# Designing an antibody Fv against bacterial riboflavin kinase

Target, bacterial riboflavin kinase: MMAETLAEVEGVVCSGLGEGAQFTQLDWAVNEFRRKLGFAPHPGTFNLQMQGDSWAGLRERLMRDAGVGITPVDGFCAARCFRVTINESVEGAVVFPEVAGYPPDKFEVIAPIPVRQTLGVNDGDRVTVRVLIE

Starting Fv: VH: EVQLVESGGGLVQPGGSLRLSCAASGFNLRANMMSWVRQAPGKGLEWVSLIFADGLIYYADSVKGRFIISRDNSKNTLYLQMNSLRAEDTAVYYCARATQFLGMKVWGQGTTVTVSS VL: DIQLTQSPSFLSASVGDRVTITCRASQGIDDDLAWYQQKPGKAPKLLIYGISTLASGVPSRFSGSGSGTEFKLTISSLQPEDFATYYCQQGYDLSSITFGQGTRLEIK

Predicted starting complex, target first:
């Protein structure tokens, strides 16, 4: 099946202090990211607030897709990832922890470089996200 | 258009040195995982080296200590410095960009290295 | 090192046939399995990564399956342009990436 599809949405840069940041710094998770996504994340996550019908539709589609599965060790939840490009410039992945109550409008990005500094963006700025859907 | 072009192959004596280049266009080497893969005449594919976006490097045991992968981000070029060459290093050398699950999605055309007296 | 063994090493088939190539790993490799096609004198072309995900531009007659230590590449209806050598590759062990020995497919 020829499967590569790109979807494009906008998000608003926000600050976040979540389980995702801890997740991305653990040795087992970093090893999973290297094997499956090809990079070790720069510490922390680049966080976006999402909203609107375009995002809602994309999110429903992503939640039905297996994505790139992150296999946990004992005591941690699984996650699924999708490759993304931010502002047609920075490549990384969005991480969706498989945990009850994860906010539906939260969009946490990992990348091998510091996204905020690289793009020169701050809280409240809008960015374009292209998501690879398979 | 995404493209990789290798150069620098040639004939060299055992014990000699050679530097291969891989010029990238259509994407930035800095943000990507890059690999060298070789193929001896009539043989299968053999992985040589890998460099991650964050600079972590791995080598195949058969070349460790003799080969050095590097990149020059300002020239968007990947290199393979090959020292102490042996006859068994004779191969076509490919530069490749790896992606998810270490799938090597973009390949160059290859450059031929012949190590012979 | 993780050894990948392909079977068969050589296969002859007719246009329209269903062809299956098997790759067996010496240990479990999670989802870190890719398939490549290589035609004489050309660089390899990625067909499938993550066991079953088709790379962009690859015809839908190609599919991948498997788990654990046994994986398969299937061509559902063989075409003349599918004459090539096929390789599997594991990326589970980042310090020692390996390829299978190859399967040469000839069209009758």
């Amino acid at each position: 099946m020829m499967a590569e599809t790109l979807a494009e949405v906008e998000g608003v840069v926000c600050s976040g202090l979540g389980e995702g940041a801890q997740f991305t710094q653990l040795d087992w998770a970093v090893n999973e990211f290297r094997r499956k996504l090809g990079f070790a994340p720069h510490p922390g996550t680049f966080n976006l607030q999402m909203q609107g019908d375009s995002w809602a539709g994309l999110r429903e589609r992503l939640m039905r897709d297996a994505g790139v599965g992150i296999t946990p060790v004992d005591g941690f939840c699984a996650a699924r990832c999708f490759r993304v490009t931010i502002n047609e410039s920075v490549e990384g992945a969005v991480v969706f922890p498989e945990v009850a109550g994860y906010p539906p409008d939260k969009f946490e990005v990992i990348a091998p470089i510091p996204v905020r500094q690289t793009l020169g963006v701050n809280d409240g700025d809008r960015v374009t996200v292209r998501v690879l859907i398979e | 258009e995404v493209q990789l072009v290798e150069s620098g192959g040639g004939l060299v004596q055992p014990g000699g040195s050679l530097r291969l280049s891989c010029a990238a266009s259509g994407f930035n080497l800095r943000a990507n995982m890059m690999s060298w893969v070789r193929q001896a005449p009539g043989k299968g594919l053999e992985w040589v080296s890998l460099i991650f976006a964050d600079g972590l490097i791995y080598y195949a045991d058969s070349v460790k200590g003799r080969f050095i992968i590097s990149r020059d981000n300002s020239k968007n070029t990947l290199y393979l410095q090959m020292n102490s060459l042996r006859a068994e290093d004779t191969a076509v050398y490919y530069c490749a960009r790896a992606t998810q699950f270490l799938g090597m999605k973009v390949w160059g055309q290859g450059t031929t290295v012949t190590v012979s007296s | 090192d993780i050894q990948l063994t392909q079977s068969p090493s050589f296969l002859s088939a007719s246009v329209g046939d269903r062809v299956t190539i098997t790759c067996r790993a010496s240990q479990g490799i999670d989802d870190d399995l890719a398939w490549y096609q290589q035609k004489p004198g050309k660089a390899p072309k990625l067909l499938i990564y993550g066991i079953s995900t088709l790379a962009s531009g690859v015809p839908s007659r190609f599919s991948g399956s498997g788990s654990g230590t046994e994986f398969k590449l299937t061509i559902s209806s063989l075409q003349p342009e599918d004459f090539a050598t096929y390789y599997c590759q594991q990326g589970y062990d980042l310090s020692s990436i390996t390829f299978g020995q190859g399967t040469r497919l000839e069209i009758k």

Every structure and binding outcome here is a computational prediction, not a measurement.

## Around the target's R34, R35 and K36

Round 1 combines L:D32Y and L:S56N (H: and L: mark the antibody's heavy and light chains, each numbered sequentially; unprefixed residues are the target's). L:D32, in CDR-L1, forms a salt bridge with R35, while L:S56, in CDR-L2, grazes E4. The predicted effect is weaker binding than in the parent, the best design so far. No reliable pose emerges. Removing a negative charge beside R35 is a plausible cause, though either mutation could be responsible.

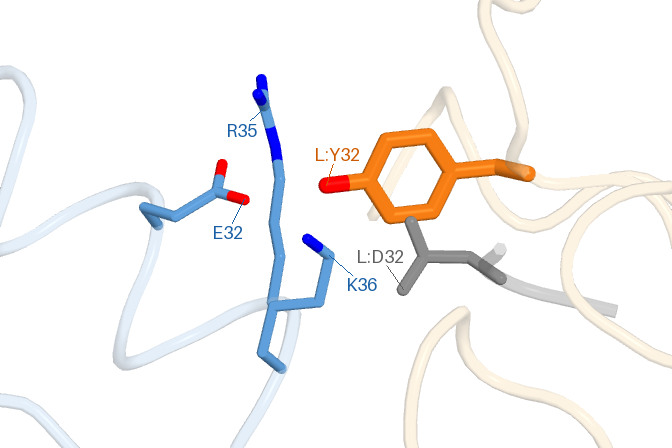
L:D32Y beside E32, R35 and K36, with the old side chain gray, the new one orange and target residues blue. Each close-up shows one of several predicted models, with close polar atoms joined by dashes; the description keeps to bonds found in a majority of the models.

Round 2 pairs H:F101Q with L:Y49H. H:F101, in CDR-H3, lies against K36 and V68 and makes a backbone hydrogen bond with K36; framework residue L:Y49 hydrogen-bonds to E134. Versus the parent, this variant is predicted to be an equally good binder. The glutamine keeps only the K36 packing and the histidine hardly reaches E134, but the pose shifts, and new backbone bonds to G38 and R35 may compensate. The parent stays.

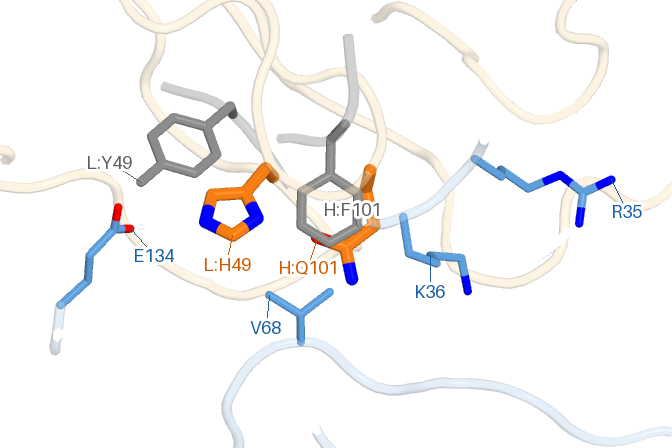
H:F101Q and L:Y49H with R35, K36, V68 and E134.

Round 3 tries H:D54M and H:T99G. H:D54, in CDR-H2, forms a salt bridge with R34, and H:T99, in CDR-H3, brushes R83. From what the model says, the pair likely diminishes binding. The complex cannot be placed with confidence. Methionine cannot replace the salt bridge, and glycine may loosen its loop, so the parent is kept.

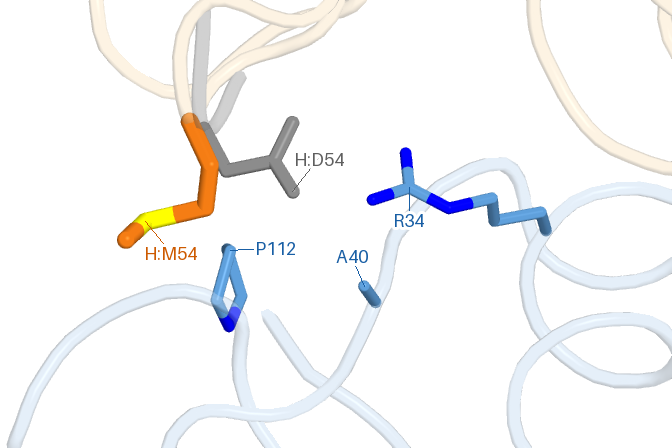
H:D54M laid onto the parent's pose, near R34, A40 and P112.

Round 4 makes H:D54R and L:D32E, changing the aspartates paired with R34 and R35. One would expect this variant to bind more weakly than the parent. Again there is no dependable pose. Arginine would put a positive charge beside R34, while glutamate keeps its charge but adds length. Both aspartates stay, although neither has been tested alone.

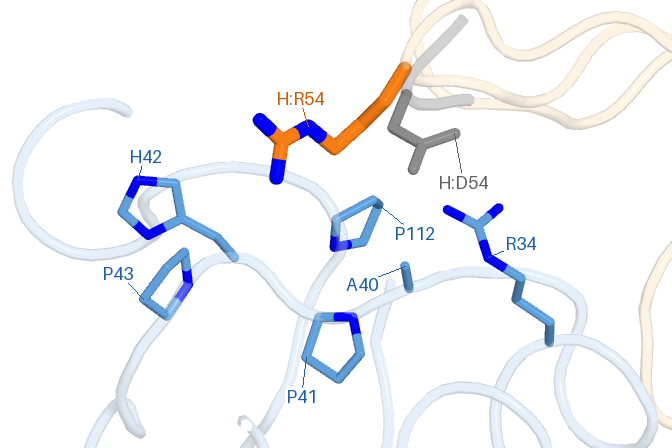
H:D54R laid onto the parent's pose, near R34, A40, H42 and P112.

## The heavy-chain loops and the target's strands

Round 5 brings H:A31Q and H:Q100N. H:A31, in CDR-H1, has no lasting target contact, and H:Q100, in CDR-H3, rests against R83. The predicted effect is stronger binding, and the variant becomes the parent. H:Q31 hydrogen-bonds to the backbone of E91 and packs against I113, while H:N100 hydrogen-bonds to R83 and touches V68. Salt bridges also appear from H:K105 to E134 and from L:D31 to K36. Each amide seems to have a suitable length for its polar partner, but their contributions cannot be separated.

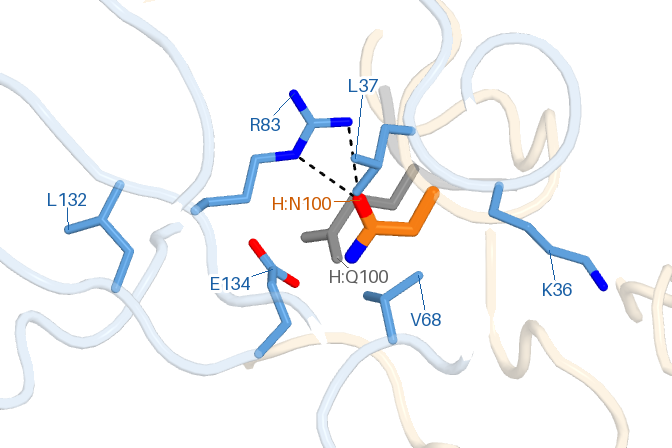
H:Q100N among K36, V68, R83 and E134.

Round 6 introduces H:F52Y and H:F101Y. H:F52, in CDR-H2, covers R34 and G38. H:F101 packs against K36 and V68, with backbone bonds to R35 and K36. Versus the parent, this variant is predicted to be the stronger binder, and both tyrosines are carried forward. H:Y52 keeps the same neighbors. H:Y101 loses the R35 bond but adds one to the backbone of G69, and L:Y92 picks up a backbone bond to R35. Tyrosine plausibly suits position 101 because it preserves ring packing while offering a hydroxyl.

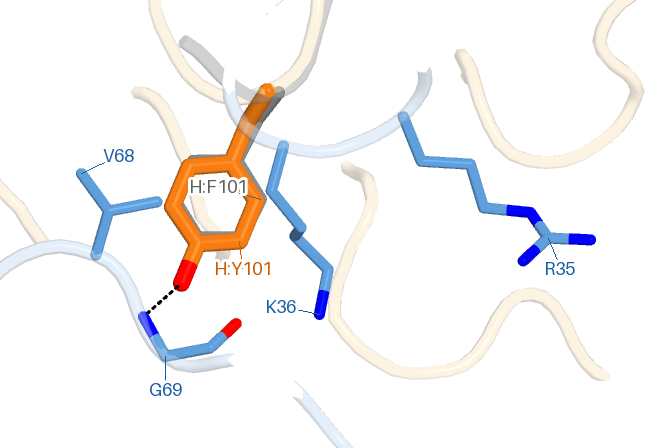
H:F101Y with R35, K36, V68 and G69.

## The light chain and the G38 surface

Round 7 tests L:G91Y alone, at a CDR-L3 glycine that only skims R35. From what the model says, it likely diminishes binding by a large margin, and it is dropped. No trustworthy pose is found. A bulky ring may crowd the antibody's own loops, or the backbone may need glycine's flexibility; the contacts cannot tell us which.

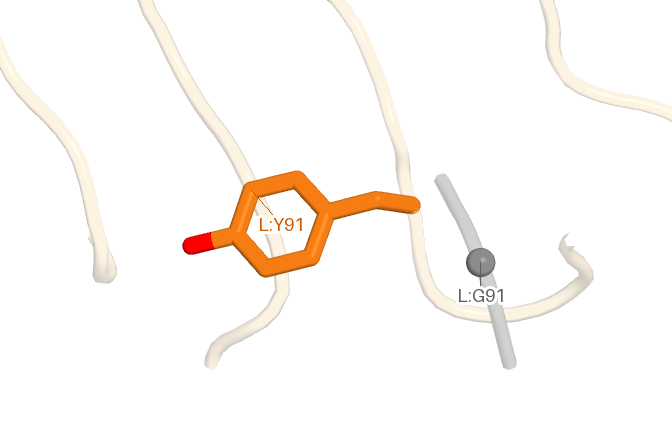
L:G91Y, with no target residue close enough to be drawn.

Round 8 combines H:Y52T with L:Y49W. The first tyrosine lies across R34 and G38, and the second against E134. One would expect the variant to bind more weakly, so the parent stands. Threonine leaves R34 and scarcely meets G38, while tryptophan contacts V68 instead of E134. H:L102 and L:Y92 each lose an interaction with R35. Threonine is probably too small to replace the ring, though tryptophan may share the blame.

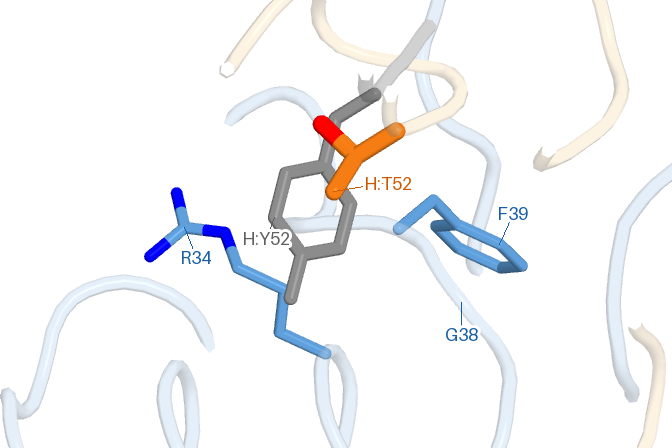
H:Y52T beside R34, G38 and F39.

Round 9 makes L:T53R, at a CDR-L2 position without a steady target contact. The computed effect is stronger binding, and the arginine joins the parent. It hydrogen-bonds to the backbone of G67, which suggests that a long donor spans a gap threonine cannot. Elsewhere, H:A53 gains a backbone bond with G38 and H:D54 meets F39, while H:L102 loses its packing on R35.

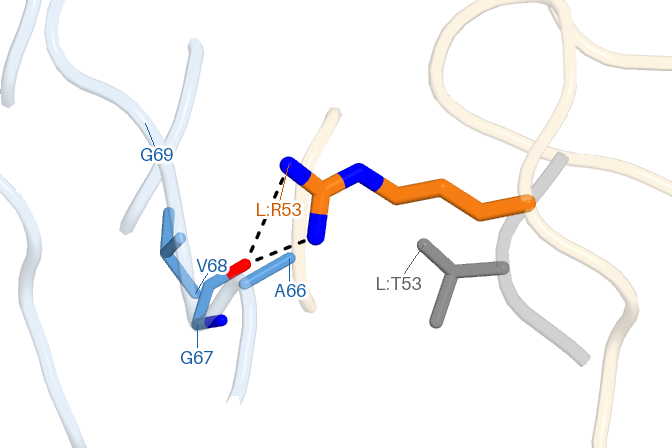
L:T53R near A66, G67, V68 and G69.

Round 10 tests H:M33A, in CDR-H1, where methionine sits against G38. Versus the parent, this variant is expected to be the stronger binder, and it takes over. Alanine still touches G38, and its neighbors gain hydrogen bonds: H:N28 to the S89 backbone and E91, and H:N32 to E91. The light chain gives up contacts with T71 and R34. Removing bulk apparently lets CDR-H1 settle against the target's strand.

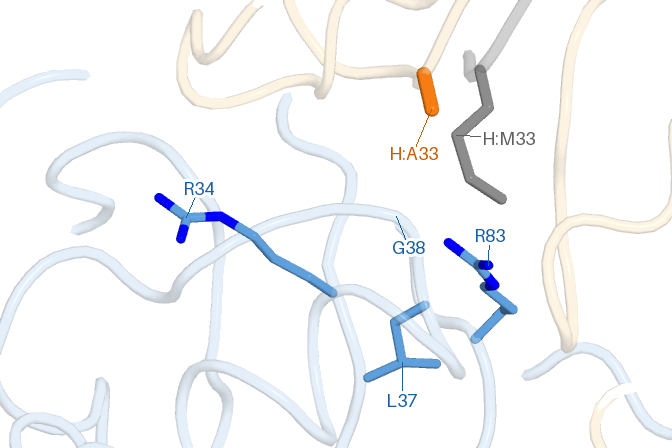
H:M33A with R34, L37, G38 and R83.

Round 11 makes H:Y52F, removing only the hydroxyl from the ring over R34 and G38. From what the model says, this likely diminishes binding, so tyrosine stays. Phenylalanine touches the same residues, but the bonds from the H:N28 backbone to E91 and the H:A53 backbone to G38 disappear, while H:Y101 regains its R35 bond. The hydroxyl has no evident hydrogen-bond partner on the target, so it may help indirectly by positioning the loops.

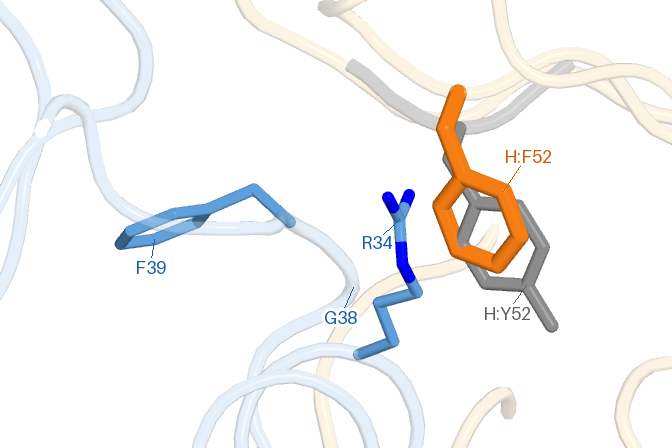
H:Y52F beside R34, G38 and F39.

## CDR-L1 and CDR-H3 along the helix and C-terminus

Round 12 tries L:D30I, replacing a CDR-L1 aspartate close to the like-charged E32. One would expect it to bind about as tightly as the parent, which is retained. Isoleucine removes that repulsion but only brushes T71. The L:D32 salt bridge, now with K36, is lost, as are hydrogen bonds from H:Q31 to S89 and H:N100 to E134. These losses may cancel any relief.

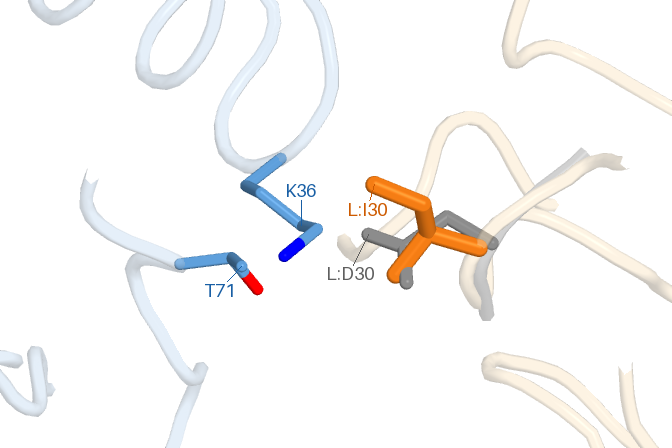
L:D30I near K36 and T71.

Round 13 pairs H:Y52F with H:L102M. H:Y52 covers R34 and G38, and H:L102, in CDR-H3, again leans on R35. The predicted effect is weaker binding, and neither mutation is kept. Methionine retains the packing and adds a backbone bond with R35, but H:N28 loses its bonds to S89 and E91, and H:A53 its bond to G38. This resembles H:Y52F alone, so methionine need not be harmful; it simply does not rescue that change.

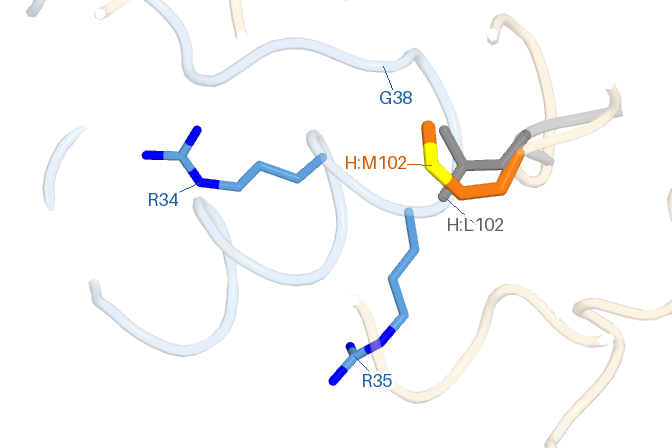
H:L102M with R34, R35 and G38.

Round 14 combines H:N100G and L:Y49S. H:N100 touches V68 and hydrogen-bonds to R83 and E134, and L:Y49 also bonds to E134. Versus the parent, this variant is predicted to be the weaker binder and is set aside. Glycine keeps only a backbone bond to E134, serine has no stable contact, and the salt bridges from H:K105 to E4 and L:D32 to K36 vanish. New bonds from H:N32 to R83 and H:T99 to E134 apparently cannot make up for the shortened side chains.

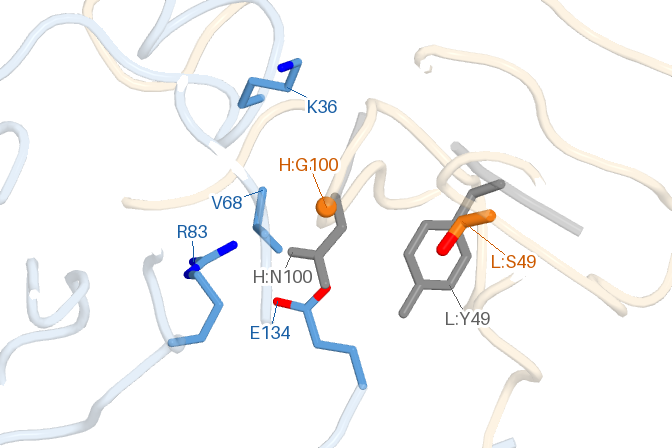
H:N100G and L:Y49S with K36, V68, R83 and E134.

## What the target asks of a binder

The best design comes from round 10 and carries H:A31Q, H:M33A, H:F52Y, H:Q100N, H:F101Y and L:T53R. Its modelled interface is confident, and it is predicted to bind far better than the starting Fv.

Final Fv: VH: EVQLVESGGGLVQPGGSLRLSCAASGFNLRQNAMSWVRQAPGKGLEWVSLIYADGLIYYADSVKGRFIISRDNSKNTLYLQMNSLRAEDTAVYYCARATNYLGMKVWGQGTTVTVSS VL: DIQLTQSPSFLSASVGDRVTITCRASQGIDDDLAWYQQKPGKAPKLLIYGISRLASGVPSRFSGSGSGTEFKLTISSLQPEDFATYYCQQGYDLSSITFGQGTRLEIK

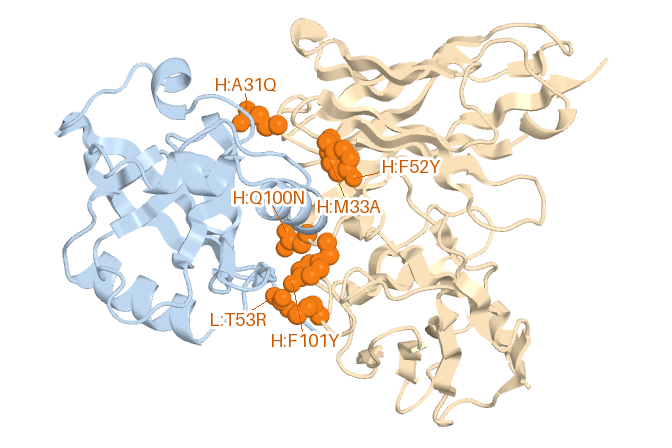
The final complex, with the target pale blue, the binder pale orange and side chains that differ from the start as orange spheres.

The predictions favor a binder that meets the basic R34–K36 stretch with both charge and packing: aspartates at H:54, L:31 and L:32, and tyrosines at H:52 and H:101, with H:L102 and L:Y92 against R35. Beside G38, they prefer a small residue at H:33.

Around this center, they favor polar side chains of suitable reach: amides at H:28, H:31 and H:32 for S89 and E91, asparagine at H:100 for R83 and E134, and arginine at L:53 for the G67 backbone. L:30 tolerates isoleucine without a predicted gain.

The clearest things to avoid are tyrosine in place of L:G91 and loss of the H:Y52 hydroxyl. With less certainty, because the mutations come in pairs, the predictions also discourage replacing H:D54 or L:D32, or cutting H:N100 and L:Y49 down to very small residues.